Mutating a 72-residue minibinder against ribosomal protein S18-alanine N-acetyltransferase

A strand-borne tryptophan is the most distinctive residue of this site on the Dehalococcoides ribosomal protein S18-alanine N-acetyltransferase. Every structure and binding change below came from computation, and none was checked by measurement.

Target sequence: MTYLIRPIKDQDIPELNQIDKEAFPTMWPATNFKREMENIMAHYMVLVDEDISRGASPEISPNIWKRLWSCIRQDNGVVRQDTDCPKVIGYSAIWVMAGSAHLVSVAVRDSFRRKGFGELLLMSSLKEAIKHKCFEMTLEVRVSNIVAQNLYLKYGFAIKGIRKKYYLDNHEDALIMTLDSIDSPDFPSKLEEYKNSHTRKWKTTPGMAELAS

Starting binder: MSEEEMKKARKKFRKLMKELKILLKIMEESKGKPSRKREYLYMDFEPLIIKQLRELFKLDPGLRKEFLEEMS

A model of the two together, with the target as the first chain:
């Protein structure tokens, strides 16, 4: 499986709305991705399946014929859903102001969770923050989300505080976690080590251009 | 203070002013549609912007005058 992380595009919005509803079903107001794209301080990165995203090529690939045959066979009274072959796997977003990055969203489709994609989006968000010359990254995470907390601890985030009743669905507290000194000279090589370790674990074919672009 | 340091300070001032205006616009657009995330983003970013502006005002007091005129 080949995938790419790239900036958000208008064509992604329908699938991003689906992912947001899965990941944040009680969030109000719902994310307005079109308005977020107009905010020059906001940087949205989208993780896509590159094999599916190669859409209408002049040349017909064997994979496209298999997908077409699958859709045709399901016409006999079975509702075909675009989510059967999703192009967009997940996304992340940072806001950058005053040299500080805030990781405001990381979401992965439920069917693609626990496959290392959240970590890829975190790495891409850190590269984006470094590109904008940020000295730190801050985020909120549910106190119950031990998996995400451990991922952030692995990357050197430290717990800085608590926002009481931050999540409106269940009034759960958020931990405030901050990674300081991402502008240090050694951090880019640390990030490369994380990328290499991730590649070995998941046997993916990542490119730094695919993670950073 | 060198000419290069003055240019760097002015460039940083223009960037911080642009960021502050965007932050204020986002908060104004959120009236009637409250969001804890946007409230906390404002509470986190606004002090950082103001702190850095104050540091620039110590380096170049003329920037303080420009700030007050622009925010009036």
């Amino acid at each position: 499986m080949t995938y790419l992380i790239r900036p958000i595009k208008d064509q992604d919005i329908p699938e991003l709305n689906q992912i947001d509803k899965e990941a944040f079903p009680t969030m109000w107001p719902a994310t307005n991705f079109k308005r977020e794209m107009e905010n020059i301080m906001a940087h949205y990165m989208v993780l896509v399946d590159e094999d599916i995203s190669r859409g209408a090529s002049p040349e017909i690939s064997p994979n496209i014929w298999k997908r077409l045959w699958s859709c045709i066979r399901q016409d006999n009274g079975v509702v075909r859903q675009d989510t059967d072959c999703p192009k967009v796997i997940g996304y992340s977003a940072i806001w950058v102001m005053a040299g500080s990055a805030h990781l405001v969203s990381v979401a992965v489709r439920d069917s693609f969770r626990r496959k290392g994609f959240g970590e890829l989006l975190l790495m891409s968000s850190l590269k984006e923050a470094i590109k904008h010359k940020c000295f730190e990254m801050t985020l909120e995470v549910r106190v119950s989300n031990i998996v995400a907390q451990n991922l952030y601890l692995k990357y050197g985030f430290a717990i800085k505080g608590i926002r009481k009743k931050y999540y409106l669905d269940n009034h759960e507290d958020a931990l405030i976690m901050t990674l300081d000194s991402i502008d240090s000279p050694d951090f880019p090589s640390k990030l490369e080590e994380y990328k290499n370790s991730h590649t070995r674990k998941w046997k993916t074919t990542p490119g730094m251009a695919e993670l950073a672009s | 203070m060198s000419e290069e340091e003055m240019k760097k300070a002015r460039k940083k001032f223009r960037k911080l002013m642009k960021e502050l205006k965007i932050l204020l616009k986002i908060m104004e657009e959120s009236k009637g549609k409250p969001s804890r995330k946007r409230e906390y983003l404002y509470m986190d970013f606004e002090p950082l912007i103001i702190k850095q502006l104050r540091e620039l005002f110590k380096l170049d007091p003329g920037l303080r005058k420009e700030f007050l005129e622009e925010m009036s």

That tryptophan, target W95, shared the site's strands with M97, S100, H102 and V104, while nearby loops supplied I40, M41, A98 and Y166. The binder's first helix lay against target I40, M41, W95, M97 and A98. Its second helix crossed the strands and reached target R163 and Y166. Below, target residues are always labelled as such, and all others are the binder's. The starting binder served as the first lead.

1. Variant K18F+R38M+F45Y behaved as an improved binder in the predictions and became the current lead. On helix 1, K18 had touched target I40, and F18 reached target M41 too. On helix 2, M38 traded the arginine's salt bridge with target E36 for packing against target W95. Y45 kept most of the phenylalanine's contacts and added hydrogen bonds to the backbone of target W95, S100 and H102. Elsewhere, Q52 settled against target A98 and E29 lost its salt bridge with target R35. Extra nonpolar contact and a well-placed hydroxyl plausibly outweighed the lost charge pairs, though the credit could not be divided.

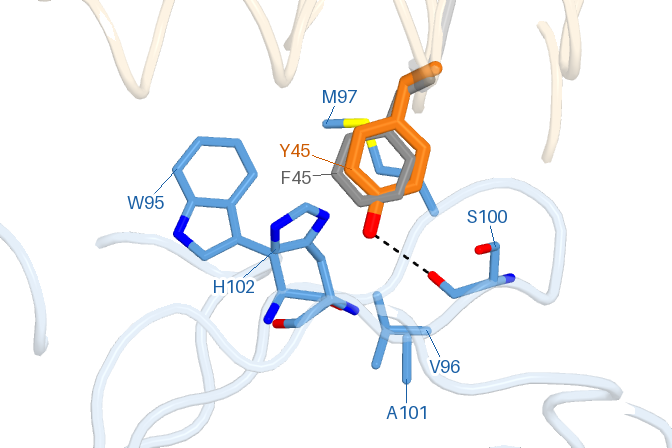
F45Y beside target W95, M97, S100 and H102, with the old side chain gray, the new one orange and target residues blue. Each close-up shows one of several predicted models, with close polar atoms joined by dashes; the discussion ignores those that don't recur across predictions.

2. If I22T+S30Q+E46Y were made, predicted binding would probably be about unchanged, so the lead stayed. I22 on helix 1 had rested against target I40 and M41, and the smaller, more polar threonine kept only the methionine. Positions 30 and 46 made no lasting target contact before or after. The contact with target I40 seemed dispensable, perhaps because F18 also covered it.

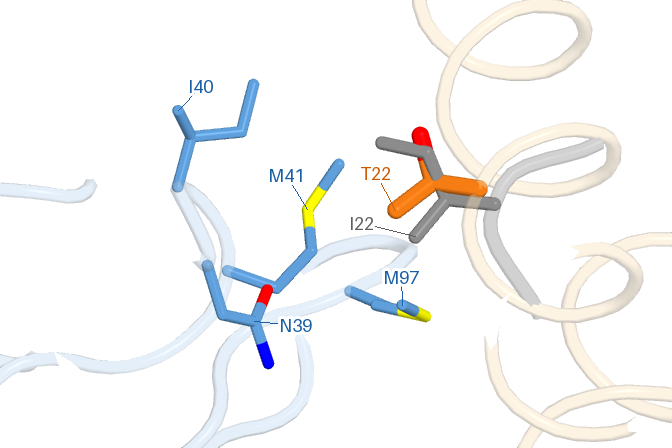
I22T with target I40, M41 and M97.

3. Taken alone, the K37R+Y45A+L48Y variant may well bind far less tightly than the current lead, according to the model. It could not be placed reliably and was dropped. In the lead, K37 hydrogen-bonded to the backbone of target V104, and L48 lay against target A98 and F135. Alanine at 45 removed both ring and hydroxyl, a likely cost, although the bulkier residues at 37 and 48 may also have fitted badly.

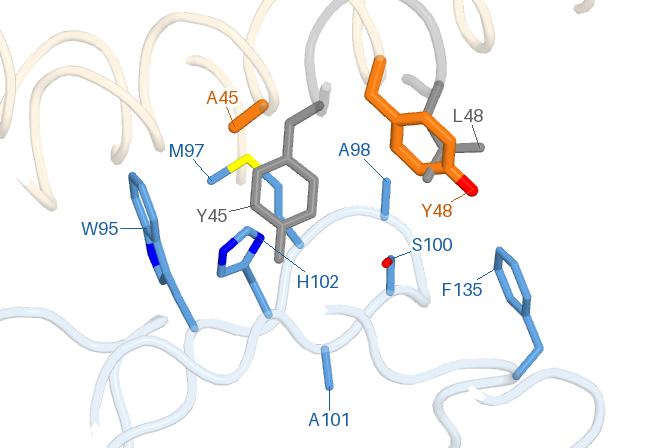
Y45A and L48Y near target W95, M97, A98, H102 and F135.

4. Against the target, the E19D+L41R+D44P form was predicted to perform far worse than the current lead. The shorter D19 kept its hydrogen bond to the backbone of target A98 but lost target M41. R41 still lay against target H102 and V104, adding a backbone hydrogen bond to the former, but brought charge to a formerly nonpolar position. P44 gave up the salt bridge with target R163 and probably distorted helix 2. Consistent with that, R36 and K37 lost their hydrogen bonds to the target backbone. New packing by Y42 and I49 evidently did not compensate.

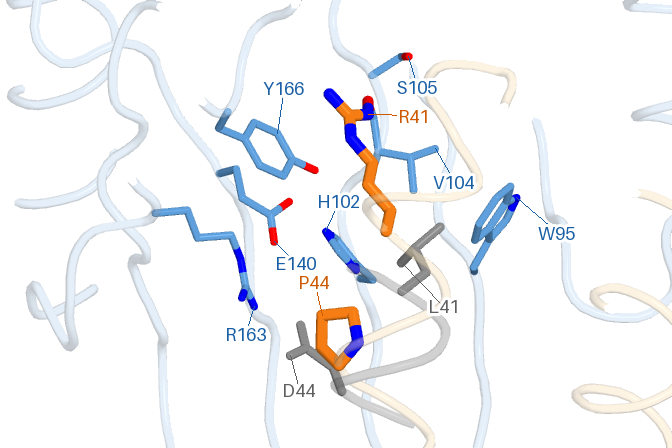
L41R and D44P near target H102, V104, E140 and R163.

5. Variant E19I+I22V+L41I behaved as a severely compromised binder in the model, with no dependable placement. E19 had lain along target M41 and M97 and hydrogen-bonded to the backbone of target A98, a bond that an isoleucine side chain cannot make. The other mutations shortened the side chain facing target I40 and M41 and reshaped the one facing target H102 and V104. Losing the glutamate was a plausible but unproven cause.

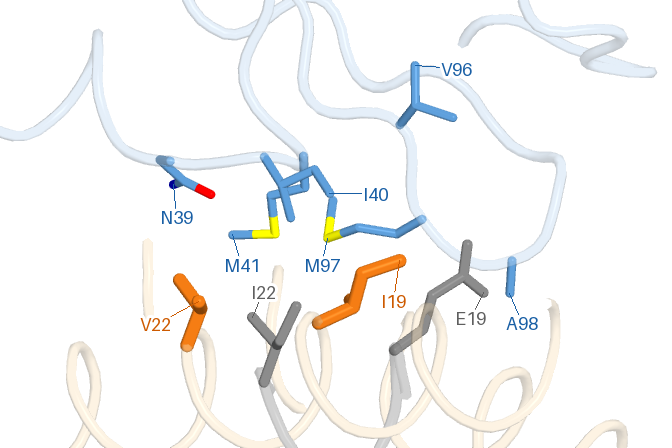
E19I and I22V near target I40, M41, M97 and A98.

6. If K37E+Y40F+L48I were made, binding would be expected to suffer greatly. All three helix 2 positions lost contact. E37 reversed the charge and no longer reached the backbone of target V104. F40 kept target Y166 but lost target R163. I48 only grazed the surface where leucine had rested on target A98 and F135, and Q52 stopped packing against target A98. Even conservative swaps may have contributed to the loss.

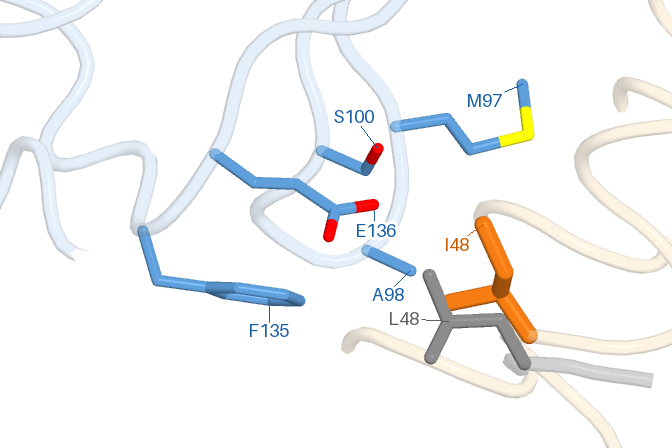
L48I near target A98, S100, F135 and E136.

7. Taken alone, the F18Y+I22P+R36M variant may well bind much less tightly than the current lead, and the prediction found no trustworthy arrangement. Positions 18 and 22 had covered target I40 and M41, and proline at 22 probably disrupted helix 1. R36 had lain against target Y166 and hydrogen-bonded to the backbone of target K165, and methionine lacks the arginine's donor groups.

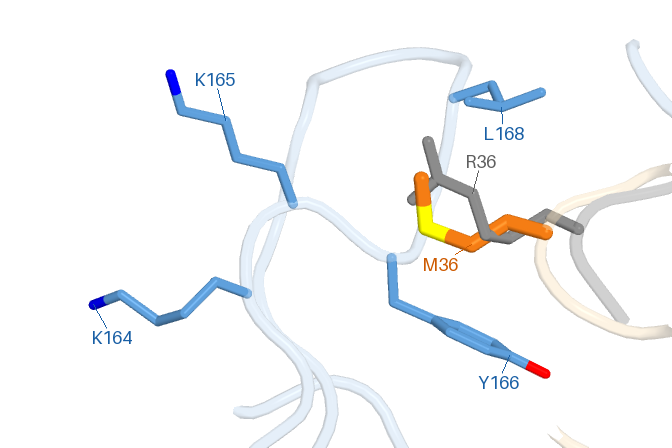
R36M near target K165, Y166 and L168.

8. Against the target, the F18S+L23K+M38I form performed far worse than the current lead in the computation, and its position was uncertain. The mutations altered the side chains covering target I40 and M41 (F18), target M97 (L23) and target W95 (M38). Serine removed a ring, lysine introduced a charge and isoleucine shortened the reach, which together presumably eroded the nonpolar face.

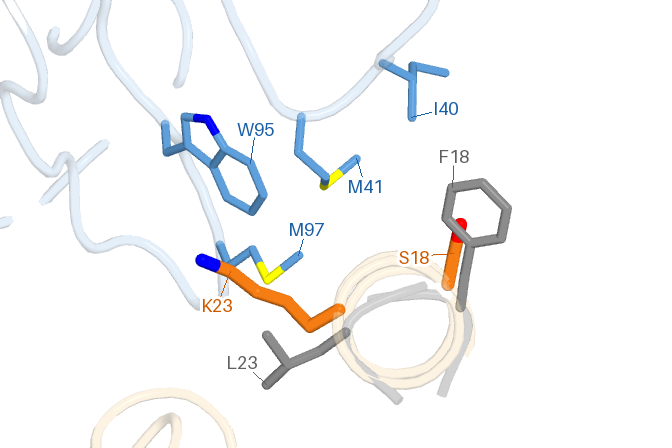
L23K and F18S, overlaid on the earlier design's pose, near target I40, M41, W95 and M97.

9. Variant L41I+Y45F+G62S behaved as a compromised binder in the predictions and was not kept. I41 moved from target H102 and V104 to target W95. F45 still filled the same patch but lacked the tyrosine's backbone hydrogen bonds. Position 62, on helix 3, stayed clear of the target. Elsewhere, S35 and K37 gained packing while L48 and Q52 lost some. The missing hydroxyl was one candidate cause among several.

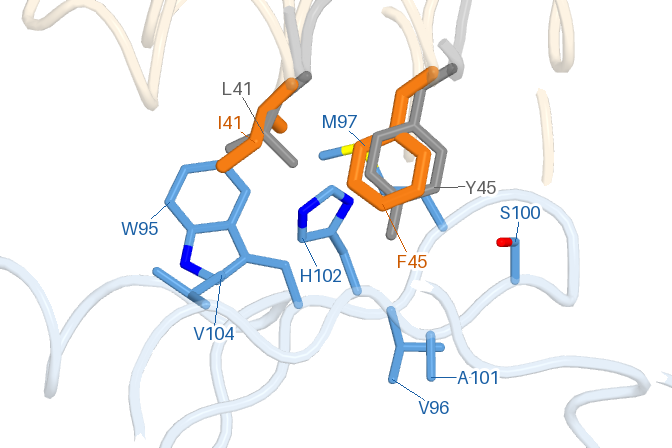
Y45F and L41I among target W95, M97, S100, H102 and V104.

10. If K37E+D44E+Y45R were made, binding would probably be badly compromised, since the model could not settle on a complex. E37 replaced the lysine bonded to the backbone of target V104. D44 had paired with target R163 while sitting near the like-charged target E140, so a longer acid may have upset that balance. R45 put a flexible, charged chain where an aromatic ring had met target W95 and M97.

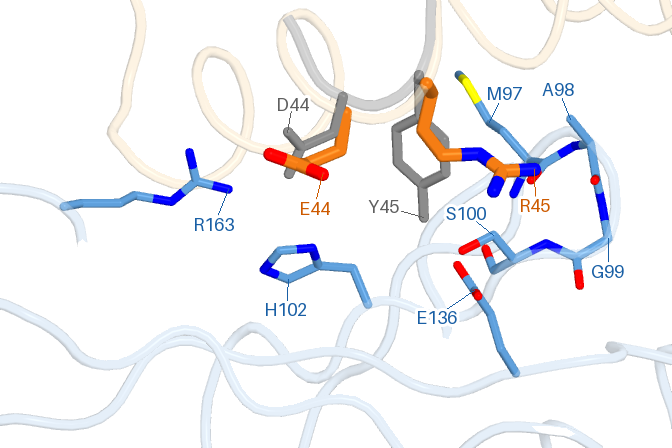
Y45R and D44E, overlaid on the earlier design's pose, near target M97, S100, H102 and R163.

11. Taken alone, the L16I+Y45L+I49N variant may well bind far less tightly than the current lead, as modelled, and it had no reliable placement. L16 had rested on target A98, and I49 had only brushed target M97 and A98. Leucine kept position 45 nonpolar but offered neither a flat ring nor a hydroxyl. As with alanine and arginine, this suggested a preference for an aromatic, though the other mutations clouded the comparison.

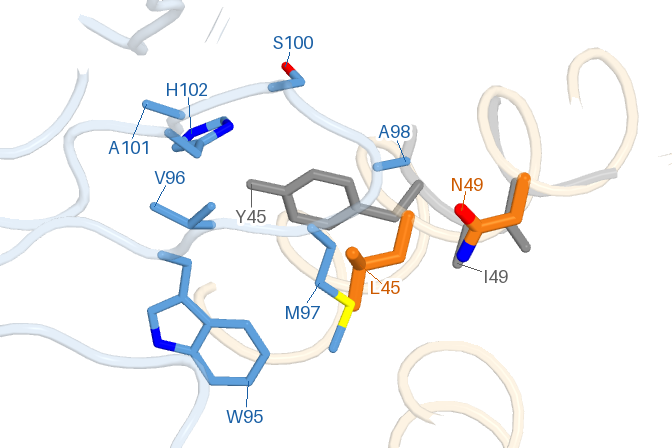
Y45L and I49N, overlaid on the earlier design's pose, near target W95, M97, A98 and H102.

12. Against the target, the S30Q+P47D+I50Q form was predicted to perform better than the current lead, and it took over. None of these positions held a lasting target contact before or after. Y42 gained packing against target W95, while L48 lost target F135. The contacts did not clearly explain the gain. Removing a proline from helix 2 may have steadied it, and S30Q had already appeared without net benefit in design 2.

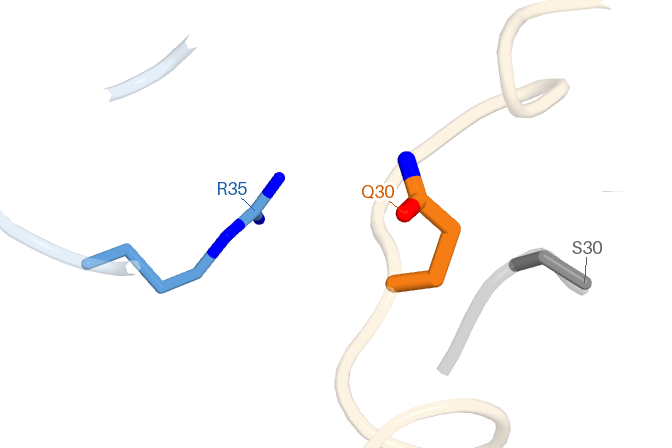
S30Q with target R35.

13. Variant S2T+P34A+F57Y behaved as an improved binder in the model and became the current lead. Positions 2 and 57 stayed off the interface, and A34, in the loop between helices 1 and 2, skimmed target P29 just as the proline had. The new contact was Q30 against target R35. A more flexible loop might have allowed it, but the cause of the gain remained unclear.

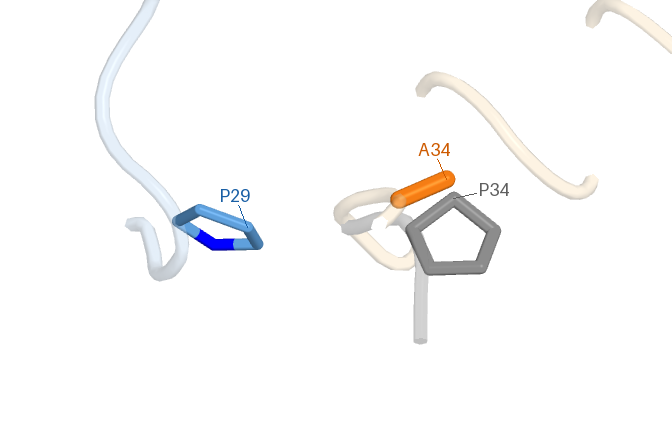
P34A with target P29.

14. If E19I+I22V+K37M were made, predicted binding would probably be greatly weakened, and no credible complex emerged. In this lead, K37 lay against target V104 and hydrogen-bonded to its backbone and to target S105. Methionine kept the length but lost the amine. E19I+I22V had also accompanied the large loss in design 5, casting suspicion on that pair and its changes opposite target M41 and A98.

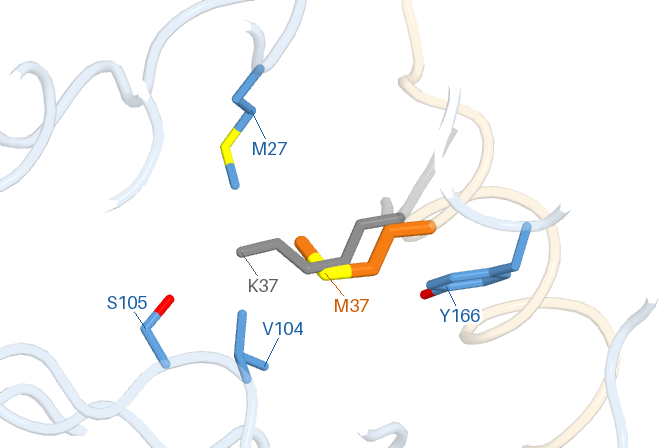
K37M near target V104, S105 and Y166.

15. Taken alone, the I22V+R36L+Q52S variant may well bind much less tightly than the current lead, judging by a prediction that could not position it reliably. Leucine could not reproduce R36's hydrogen bond to the backbone of target K165, and offered less reach along target Y166 and L168. Serine was probably too short for Q52's bond to the backbone of target A98. Valine again trimmed position 22, although the similarly sized threonine had been tolerated.

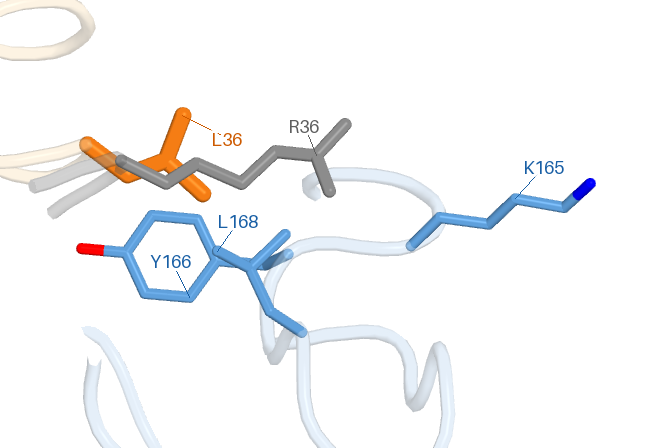
R36L near target K165, Y166 and L168.

16. Against the target, the K25E+L41I+Y45F form performed on a par with the current lead in the predictions, so the lead was retained. Position 25 stayed off the interface. I41 kept target H102 and V104 but lost target W95, and K37 stopped packing against target V104. F45 preserved the ring's contacts without the hydrogen bonds. The same pair at 41 and 45 had fared worse in design 9, so any need for the hydroxyl apparently depended on the surrounding sequence.

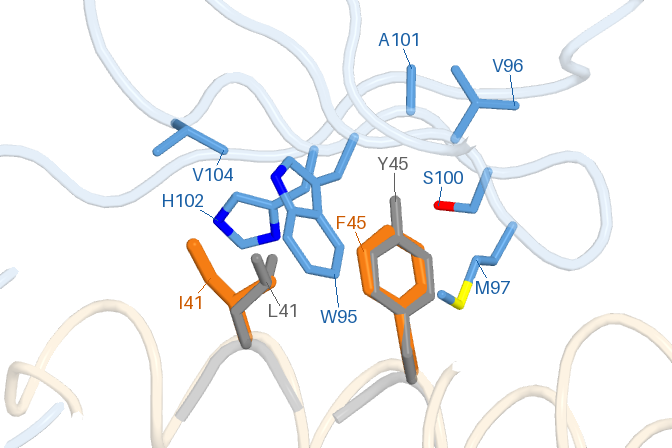
Y45F and L41I with target W95, M97, S100, H102 and V104.

17. Variant I22M+Q30D+K37S behaved as the current lead's equal in the model and did not replace it. M22 kept target M41 but lost target I40. D30 turned simple packing against target R35 into a salt bridge. S37 gave up the hydrogen bonds to target V104 and S105 and touched target Y166 instead, while L41 lost target V104. The new charge pair may have offset these losses. Either way, lysine at 37 was not indispensable.

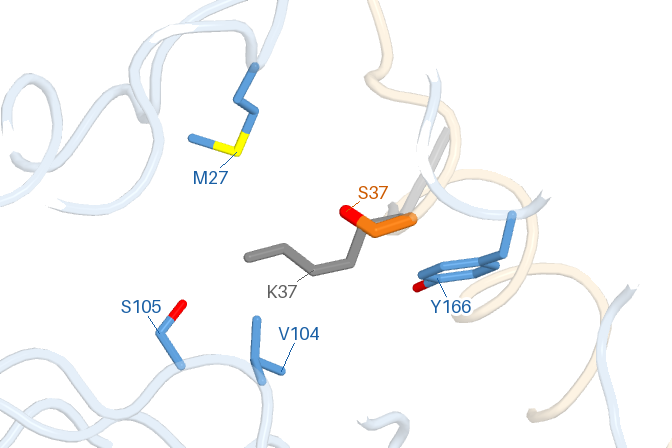
K37S near target V104, S105 and Y166.

18. If I22K+M38A+Y42F were made, binding would be expected to fall sharply, and the variant could not be placed with any certainty. K22 brought a charge to the nonpolar target I40 and M41. M38 and Y42 had both leaned on target W95, and the mutations removed most of the first side chain and the hydroxyl of the second. Poorer coverage of both patches was a reasonable guess at the cause.

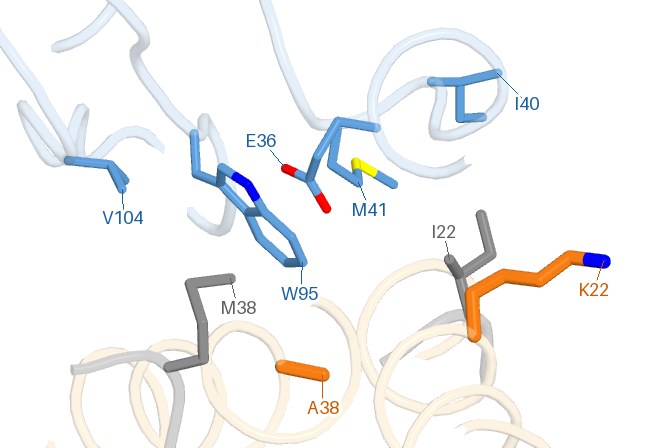
I22K and M38A, overlaid on the earlier design's pose, near target I40, M41 and W95.

The best overall was design 13, which carried K18F+R38M+F45Y, S30Q+P47D+I50Q and S2T+P34A+F57Y. It was predicted to bind far better than the starting binder, with a confidently modelled interface.

Final binder: MTEEEMKKARKKFRKLMFELKILLKIMEEQKGKASRKMEYLYMDYEDLIQKQLRELYKLDPGLRKEFLEEMS

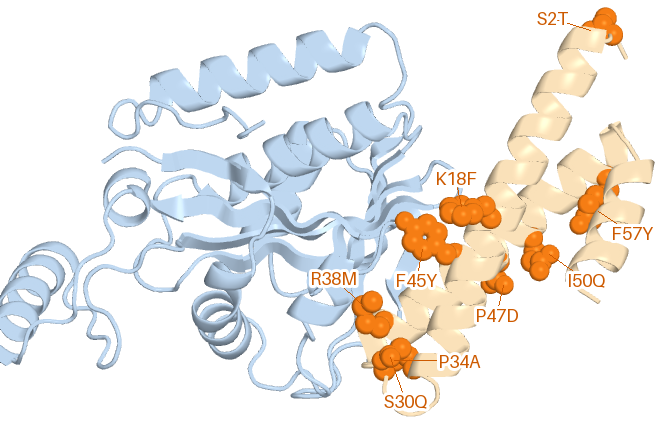
The whole final complex, with the target pale blue, the binder pale orange and the side chains that differ from the start as orange spheres.

Because mutations always came in groups, these preferences are inferences. The predictions favored a largely nonpolar core around target W95 and M97, built from L23, I26, M38, L41, Y42 and an aromatic at 45. Tyrosine there added backbone hydrogen bonds, though phenylalanine matched it in one setting. Over target I40 and M41 they favored F18 and an uncharged residue at 22, where threonine and methionine were tolerated but valine appeared only in large losses. L16 and L48 covered target A98.

Around that core, the predictions favored keeping polar side chains that reached the target backbone: E19 and Q52 at target A98, and R36 at target K165. They also favored D44 and Y40 beside target R163. K37 suited target V104 and S105, although serine was tolerated alongside an acid at 30 facing target R35. Replacing prolines 34 and 47 accompanied predicted gains. The changes to avoid, on this evidence, were new prolines in the interface helices, new charges on the nonpolar face, an acid at 37 and a non-aromatic residue at 45.